# Nanobody variants against the CUB domain of mouse LRP10

The target is a CUB domain of mouse low-density lipoprotein receptor-related protein 10 (LRP10).

Target sequence: CEAPPAVLSEVQGTLQRPLGRDSRSSPANCTWVILGSKDQTVTVRFQKLHLACGSEHLILHSPLQPPISLCEAPSGPLQLPGGNVTITYSYAGARAPMGQGFLLTYSQD

Starting nanobody, numbered sequentially along the chain: QLQLVESGGGLVQAGGSMRLSCAASRNIAYLLVGWHRQAPGKQRELVAKIYLDTTLYADSVKGRFTISRDNTKNTVYLQMNSLKVEDTAVYYCAATDLNIFNTYWGQGTQVTVSS

Folding the sequences together gives this model.
Amino acid sequence: CEAPPAVLSEVQGTLQRPLGRDSRSSPANCTWVILGSKDQTVTVRFQKLHLACGSEHLILHSPLQPPISLCEAPSGPLQLPGGNVTITYSYAGARAPMGQGFLLTYSQD
Amino acid sequence: QLQLVESGGGLVQAGGSMRLSCAASRNIAYLLVGWHRQAPGKQRELVAKIYLDTTLYADSVKGRFTISRDNTKNTVYLQMNSLKVEDTAVYYCAATDLNIFNTYWGQGTQVTVSS
Repeated sequence: CEAPPAVLSEVQGTLQRPLGRDSRSSPANCTWVILGSKDQTVTVRFQKLHLACGSEHLILHSPLQPPISLCEAPSGPLQLPGGNVTITYSYAGARAPMGQGFLLTYSQD
Repeated sequence: QLQLVESGGGLVQAGGSMRLSCAASRNIAYLLVGWHRQAPGKQRELVAKIYLDTTLYADSVKGRFTISRDNTKNTVYLQMNSLKVEDTAVYYCAATDLNIFNTYWGQGTQVTVSS
């Protein structure tokens, strides 16, 4: 889950909190890069987003705007312009994360 | 801070081939690099891009164009085969740092496909 980032080039897909994470392991970082085929908006929808705020972070980074850091569900779908999106999940804790995790779908418009 | 210089454009007959080159002023191995084009009176559109070992193409060029790079020369290529008149455009090289999402653009090179 650390390097290199997973590269996603499909028109849509699903991401969720990585399974099998050792509850006693060091901080973890997972990065996904969504490559858009038309430099269009990537839409992210959350079926679930409930992370341990303060220790678990889901960061969505796209062109033309500041990174979006989330630990709980936003009010609706996120529109991420610029055709490419970096999604980073990080956890800095000694035990299994307390939150329920995340499950998102993305699509390229 | 990053300079991109395109070369290889010019006039070519329909059905012909042409290779564009984009020389970068520094290492591009971990950048998202690609080619865009803008035809007269149209919006700039993505042609092809490459990140690490993954490539992506616009539907209109898939199967005819190939993007590649040589990281030892800090150079990105676009091999264009089976050229059509509608491929006529100014072609731009672009590189994006996915940590800060800065995109750097070249000045463009004209490609003209004659029938």

All structures and binding outcomes here are computed predictions, not measurements.

## Mutant 1

Binder Thr54, in CDR2, rests against target Val7 and Leu35. Swapping threonine 54 to valine is a large predicted loss for binding. No reliable pose emerges, and the starting design remains the template. The two side chains are similar in size, so the hydroxyl may matter, although the contacts do not show why.

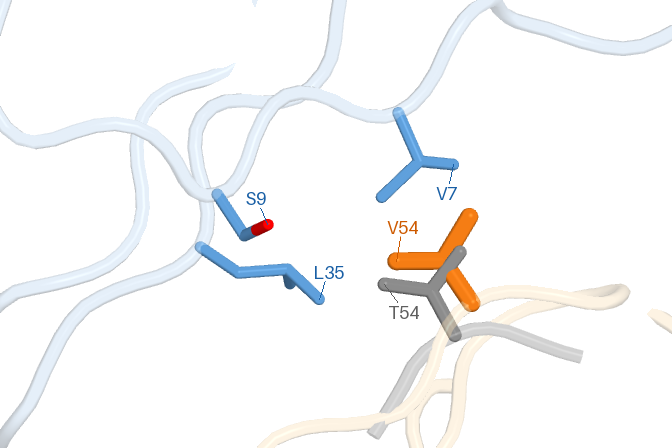
Threonine 54 to valine near target Val7, Ser9 and Leu35, with the old side chain gray, the new one orange and target residues blue. Here and below, any dashes link polar atoms that lie close in one sampled model; the text counts only contacts that most of the models share.

## Mutant 2

The swaps are lysine 49 to glycine, tyrosine 51 to glutamate and asparagine 99 to aspartate. Binder Lys49 hydrogen-bonds to target Asn84 and the Gly36 backbone, Tyr51 covers target Pro5, Val7, Val33 and Leu35, and Asn99 grazes target His61.

The predicted verdict is strongly unfavorable, with no dependable pose. Lost hydrogen bonds or a charge on a nonpolar patch could be responsible.

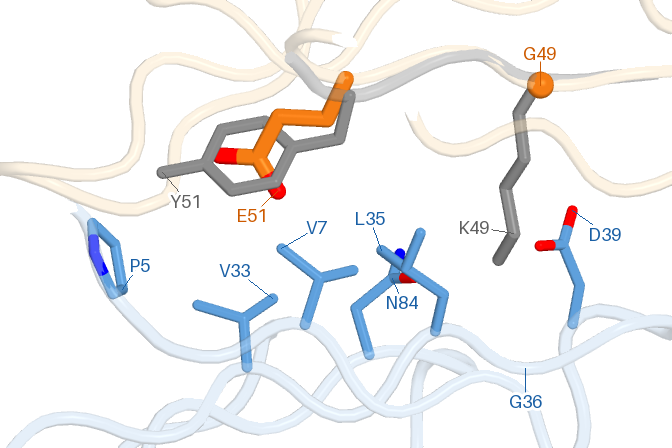
Tyrosine 51 to glutamate and lysine 49 to glycine on the template's pose, with target Pro5, Val7, Val33, Leu35, Gly36 and Asn84.

## Mutant 3

Binder Leu56 leans on target Leu35. Swapping leucine 56 to tyrosine should make predicted binding much weaker. The binder's placement becomes uncertain, perhaps because a rigid ring fits poorly here.

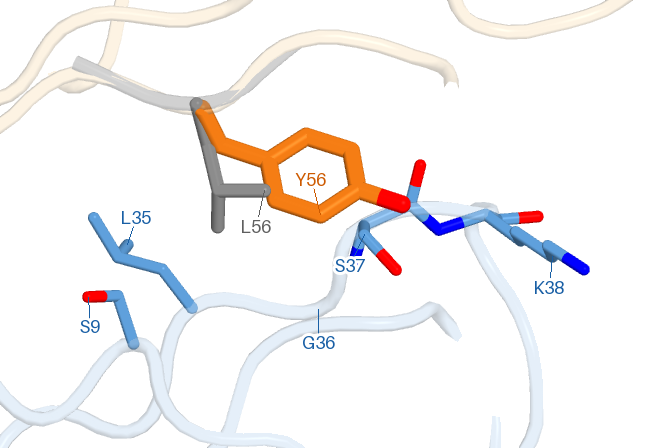
Leucine 56 to tyrosine on the template's pose, near target Ser9 and Leu35 through Lys38.

## Mutant 4

Binder Lys49 supplies hydrogen bonds to target Gly36 and Asn84. Following the swap of lysine 49 to histidine, the binder is predicted to hold the target far less tightly. No convincing complex forms; histidine is probably too short to reach the same partners, and is mostly uncharged.

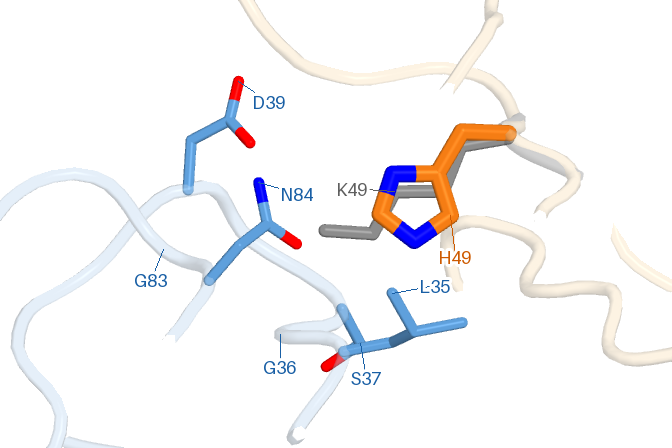
Lysine 49 to histidine on the template's pose, near target Gly36, Asp39 and Asn84.

## Mutant 5

This mutant combines tyrosine 51 to serine, leucine 52 to tryptophan and phenylalanine 101 to glutamine. Binder Tyr51 covers the target's nonpolar patch and Leu52 brushes its edge, while Phe101, in CDR3, lies against target His61, Ser62, Pro63, Asn84 and Thr86.

With these swaps, the binder is expected to bind far less tightly. Its pose is unresolved. Removing two interface rings may cost packing, and the bulky tryptophan could also interfere.

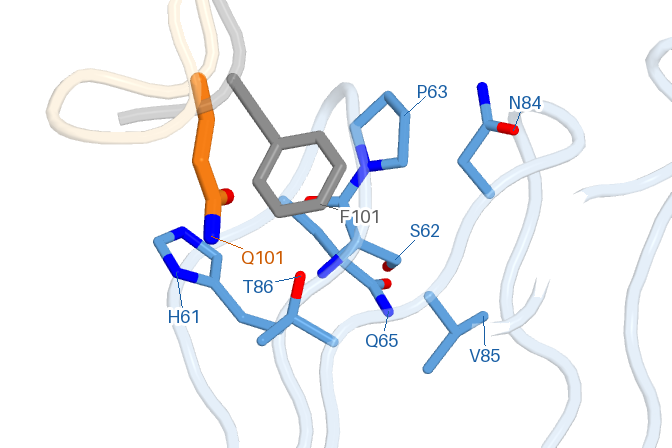
Phenylalanine 101 to glutamine on the template's pose, near target His61, Pro63, Asn84 and Thr86.

## Mutant 6

Leucine 56 to histidine again replaces a binder contact with target Leu35. The computed call is much weakened binding relative to the template. As with tyrosine, no trustworthy pose results, suggesting that rings suit this position poorly.

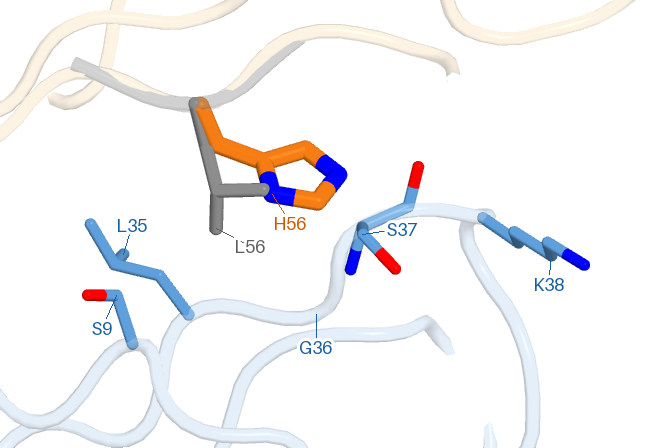
Leucine 56 to histidine on the template's pose, near target Ser9 and Leu35 through Lys38.

## Mutant 7

The swaps are lysine 49 to leucine, leucine 52 to isoleucine and phenylalanine 101 to leucine. Binder Lys49 bonds to target Gly36 and Asn84, Leu52 skims target Pro4, Pro5 and Val7, and Phe101 sits by target His61 through Pro63.

The combination is a large predicted loss for binding, without a settled pose. Leucine cannot replace lysine's hydrogen bonds, which is one plausible cause among the three changes.

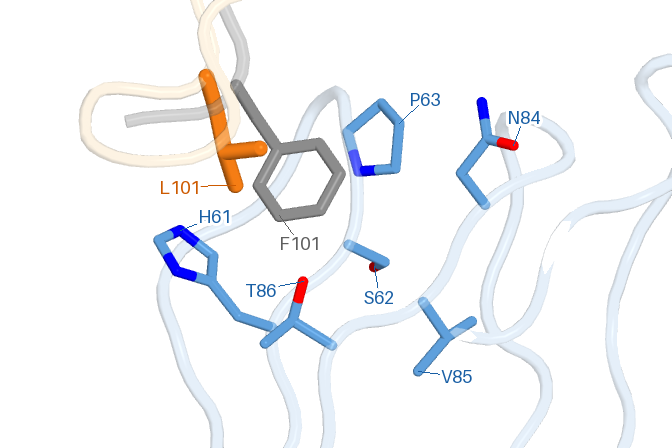
Phenylalanine 101 to leucine on the template's pose, near target His61, Pro63, Asn84 and Thr86.

## Mutant 8

Binder Phe101 faces a largely polar site formed by target His61, Ser62, Pro63, Asn84 and Thr86. For phenylalanine 101 to histidine, the predicted verdict is favorable, and this mutant becomes the template.

His101 keeps most of the packing and adds hydrogen bonds to target Thr86 and the His61 backbone. Binder Leu56 also gains contact with target Gly36. Histidine probably suits the site by combining a flat ring with polar nitrogens.

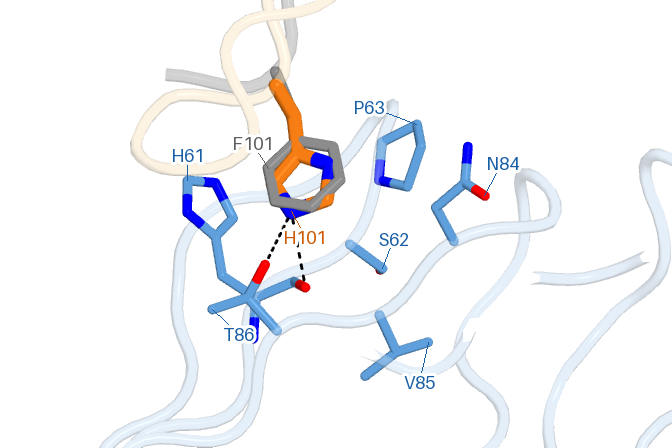
Phenylalanine 101 to histidine among target His61, Ser62, Pro63, Asn84 and Thr86.

## Mutant 9

This mutant carries tyrosine 51 to phenylalanine, leucine 56 to lysine and asparagine 99 to serine. In the template, Tyr51 touches target Val7, Val33 and Leu35, Leu56 touches target Leu35 and Gly36, and the Asn99 backbone bonds to target His61.

Adding these swaps should make predicted binding tighter, and all three enter the template. Phe51 retains tyrosine's contacts and reaches target Pro5. Lys56 keeps leucine's contacts, extends to target Ser9 and Ser37, and hydrogen-bonds to the Ser9 backbone. Ser99 preserves the backbone bond, and binder Lys49 gains packing against target Leu35. The broader contact may explain the gain, but no single swap can be credited.

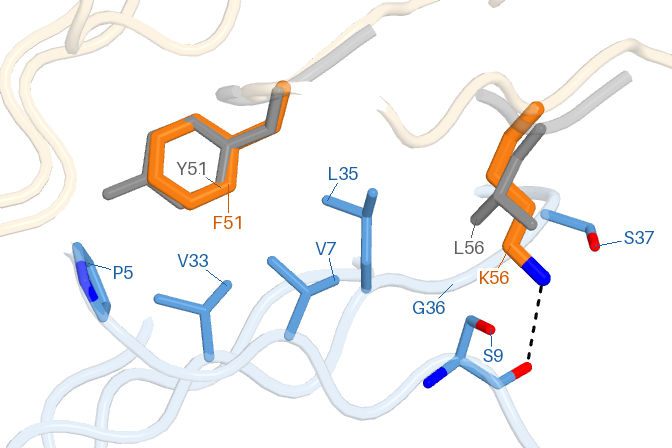
Tyrosine 51 to phenylalanine and leucine 56 to lysine, with target Pro5, Val7, Ser9, Val33, Leu35 and Ser37.

## Mutant 10

Binder His101 nestles against target His61 through Pro63 and Asn84, bonding to His61 and Thr86. Following the swap of histidine 101 to serine, the binder is predicted to bind less tightly. Ser101 makes only a hydrogen bond to the target Ser62 backbone, which apparently cannot replace the ring's interactions.

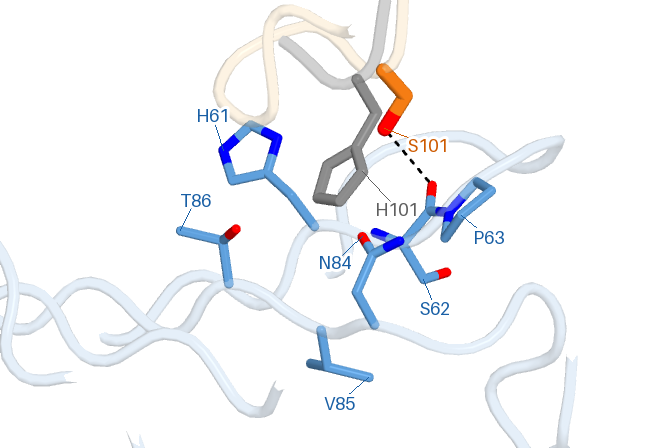
Histidine 101 to serine near target His61, Ser62, Pro63, Asn84 and Thr86.

## Mutant 11

Binder Ser99 bonds through its backbone to target His61. With serine 99 to glutamine, the binder is expected to bind about as tightly, and the template keeps serine. The bond persists, presumably because it needs neither polar side chain.

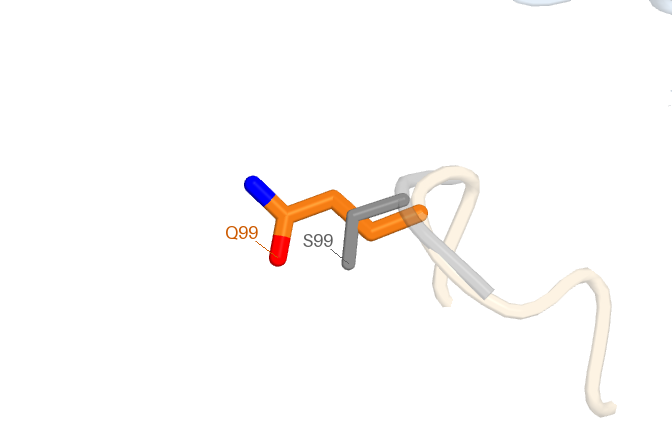
Serine 99 to glutamine, with no target residue close enough to draw.

## Mutant 12

Lysine 49 to phenylalanine replaces a side chain that touches target Leu35 and bonds to Gly36 and Asn84. The computed call is greatly weakened binding. No clear pose remains, consistent with a need for lysine's amine and flexible reach.

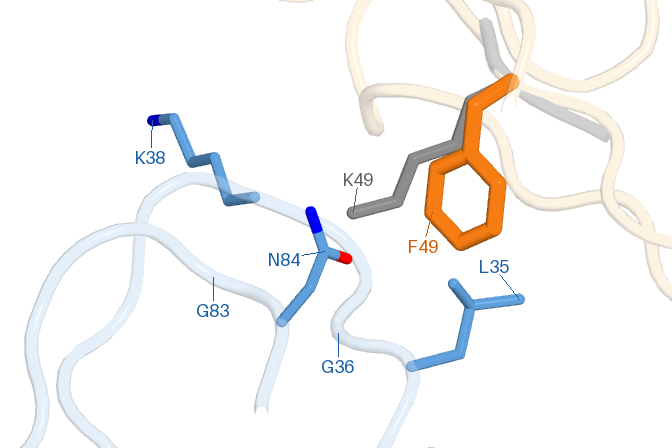
Lysine 49 to phenylalanine on the template's pose, near target Leu35, Gly36 and Asn84.

## Mutant 13

The swaps are threonine 54 to phenylalanine, lysine 56 to threonine and histidine 101 to leucine. Binder Thr54 meets target Val7 and Leu35, Lys56 spans target Ser9 and Leu35 through Ser37, and His101 bonds to target His61 and Thr86.

Together they are a large predicted loss for binding, leaving the pose uncertain. Crowding at 54, shorter reach at 56 and lost bonds at 101 could each contribute.

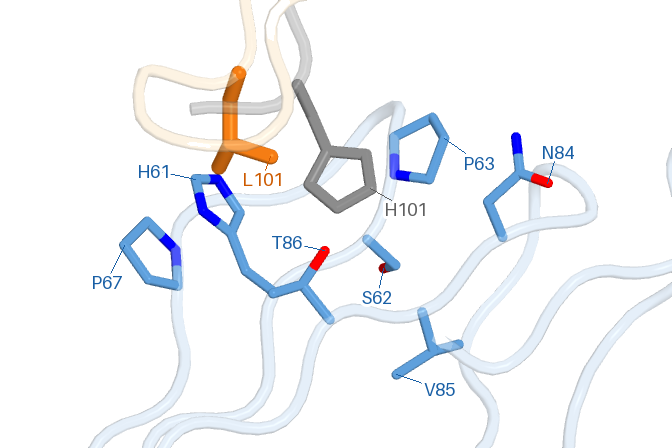
Histidine 101 to leucine on the template's pose, near target His61, Pro63, Asn84 and Thr86.

## Mutant 14

This mutant joins lysine 49 to phenylalanine, lysine 56 to histidine and histidine 101 to threonine. The old side chains bond, respectively, to target Gly36 and Asn84, to Ser9, and to His61 and Thr86.

The predicted verdict is strongly unfavorable, with no credible complex. Mutant 12 suggests that the swap at 49 could alone account for this.

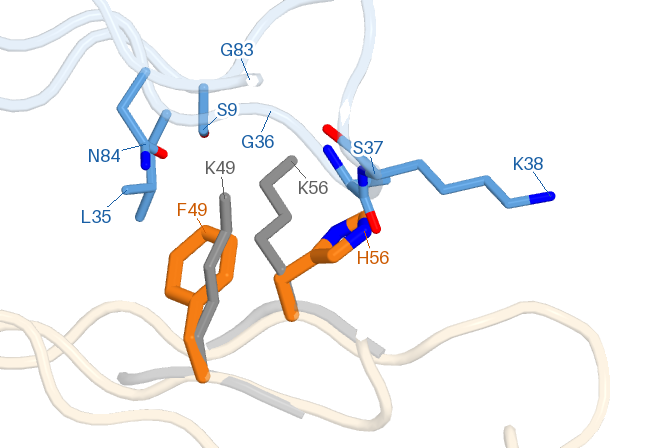
Lysine 56 to histidine and lysine 49 to phenylalanine on the template's pose, with target Ser9, Leu35, Gly36 and Asn84.

## Mutant 15

Binder Ile100 only brushes target His61. Swapping isoleucine 100 to valine should leave predicted binding about the same, so isoleucine stays. Val100 is equally peripheral, and the missing carbon probably contributes little.

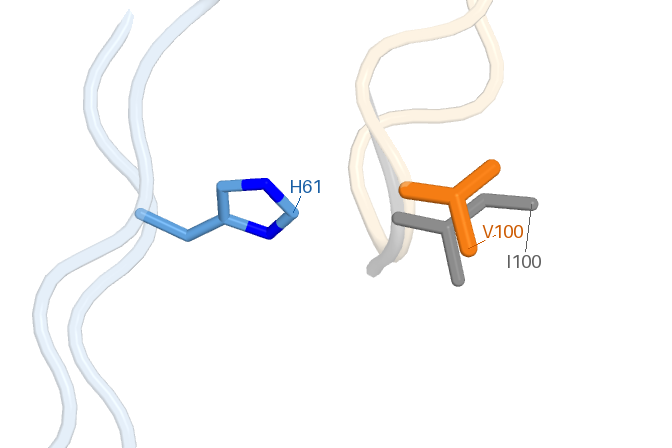
Isoleucine 100 to valine beside target His61.

## Mutant 16

Binder Ser99 engages target His61 only through its backbone. Following the swap of serine 99 to leucine, the binder is predicted to bind far more tightly, and it becomes the template.

Leu99 keeps the backbone bond and also presses against target His61. Elsewhere, binder Tyr30 gains contact with target Pro5, binder Leu32 meets target Asn84, and binder His101 trades its bond to target Thr86 for one to the Asn84 backbone. Binder Phe51 loses target Leu35, and binder Lys56 loses its bond to target Ser9. Leucine likely offers nonpolar packing that asparagine, serine and glutamine lack, though the wider rearrangement may also help.

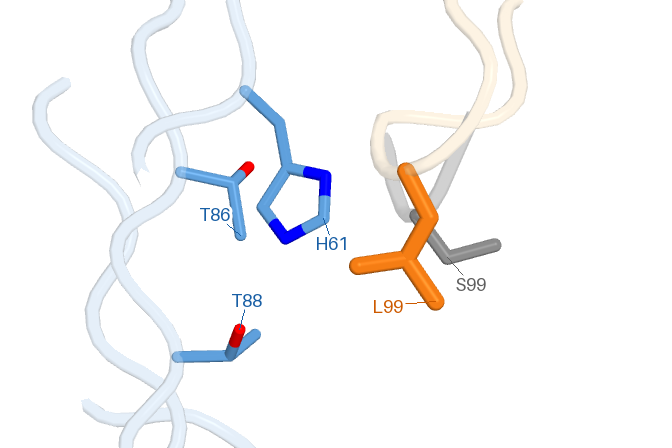
Serine 99 to leucine near target His61, Thr86 and Thr88.

## Mutant 17

The swaps are lysine 49 to arginine, tyrosine 57 to isoleucine and leucine 98 to aspartate. Binder Lys49 now has a salt bridge to target Asp39 alongside its earlier contacts. Tyr57 grazes target Ser37, and Leu98 rests on target Val33 while its backbone bonds to target Thr86.

With these swaps, the binder is expected to bind far less tightly. It cannot be placed reliably. Arginine keeps the charge but may not fit, and aspartate is probably a poor neighbor for valine.

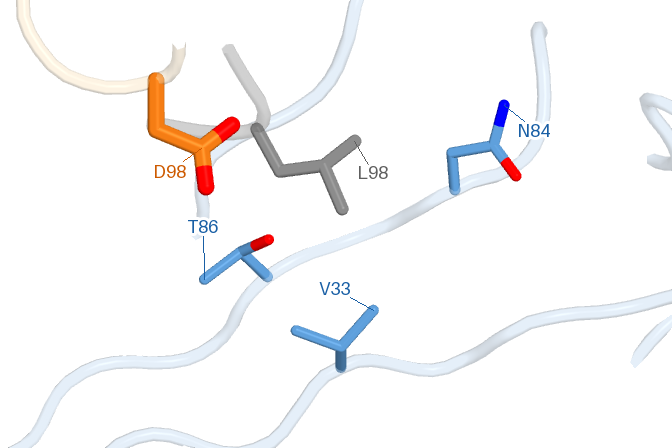
Leucine 98 to aspartate on the template's pose, near target Val33, Asn84 and Thr86.

## Mutant 18

This mutant combines phenylalanine 51 to valine, lysine 56 to leucine and histidine 101 to phenylalanine. Binder Phe51 covers target Pro5, Val7 and Val33, Lys56 runs along target Leu35 through Ser37, and His101 bonds to the target His61 and Asn84 backbones.

The computed call is much weakened binding, with no secure pose. Phenylalanine at 101 reverses the favorable swap of mutant 8, and valine may cover too little of the nonpolar patch, but the effects are not separated.

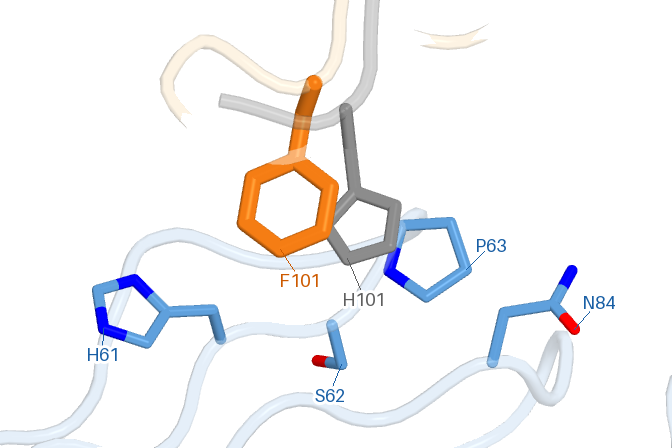
Histidine 101 to phenylalanine on the template's pose, near target His61, Ser62, Pro63 and Asn84.

## Best design and target preferences

Mutant 16 ranks best, with predicted binding far stronger than that of the start. It differs by Phe51, Lys56, Leu99 and His101, and its interface is modeled with confidence.

Final sequence: QLQLVESGGGLVQAGGSMRLSCAASRNIAYLLVGWHRQAPGKQRELVAKIFLDTTKYADSVKGRFTISRDNTKNTVYLQMNSLKVEDTAVYYCAATDLLIHNTYWGQGTQVTVSS

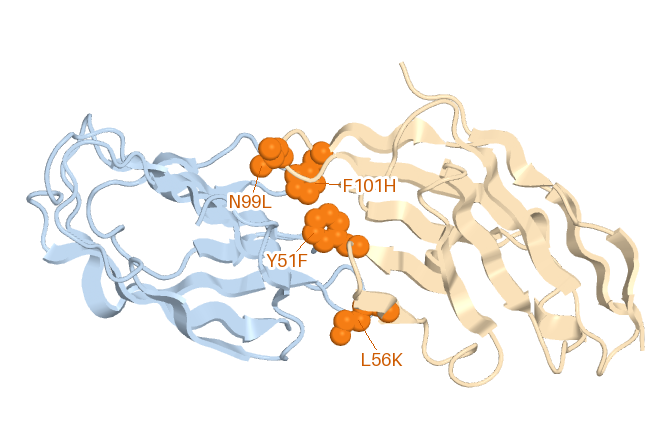
The final complex, with the target pale blue, the binder pale orange and side chains that differ from the start as orange spheres.

The predictions favor a binder that covers target Pro5, Val7, Val33 and Leu35 with mostly nonpolar side chains, here an aromatic ring at 51, leucines at 32 and 98, and threonine at 54. Beside this patch, they favor lysine at 49 to reach target Gly36, Asp39 and Asn84, and a flexible chain such as lysine at 56. Around target His61, they favor leucine at 99 for packing and histidine at 101 for both packing and hydrogen bonds.

They argue against rings at binder positions 49 or 56, valine at 54, and shrinking 101 to serine. Small or acidic residues at 51 and aspartate at 98 also look unfavorable, although that evidence comes only from combined swaps.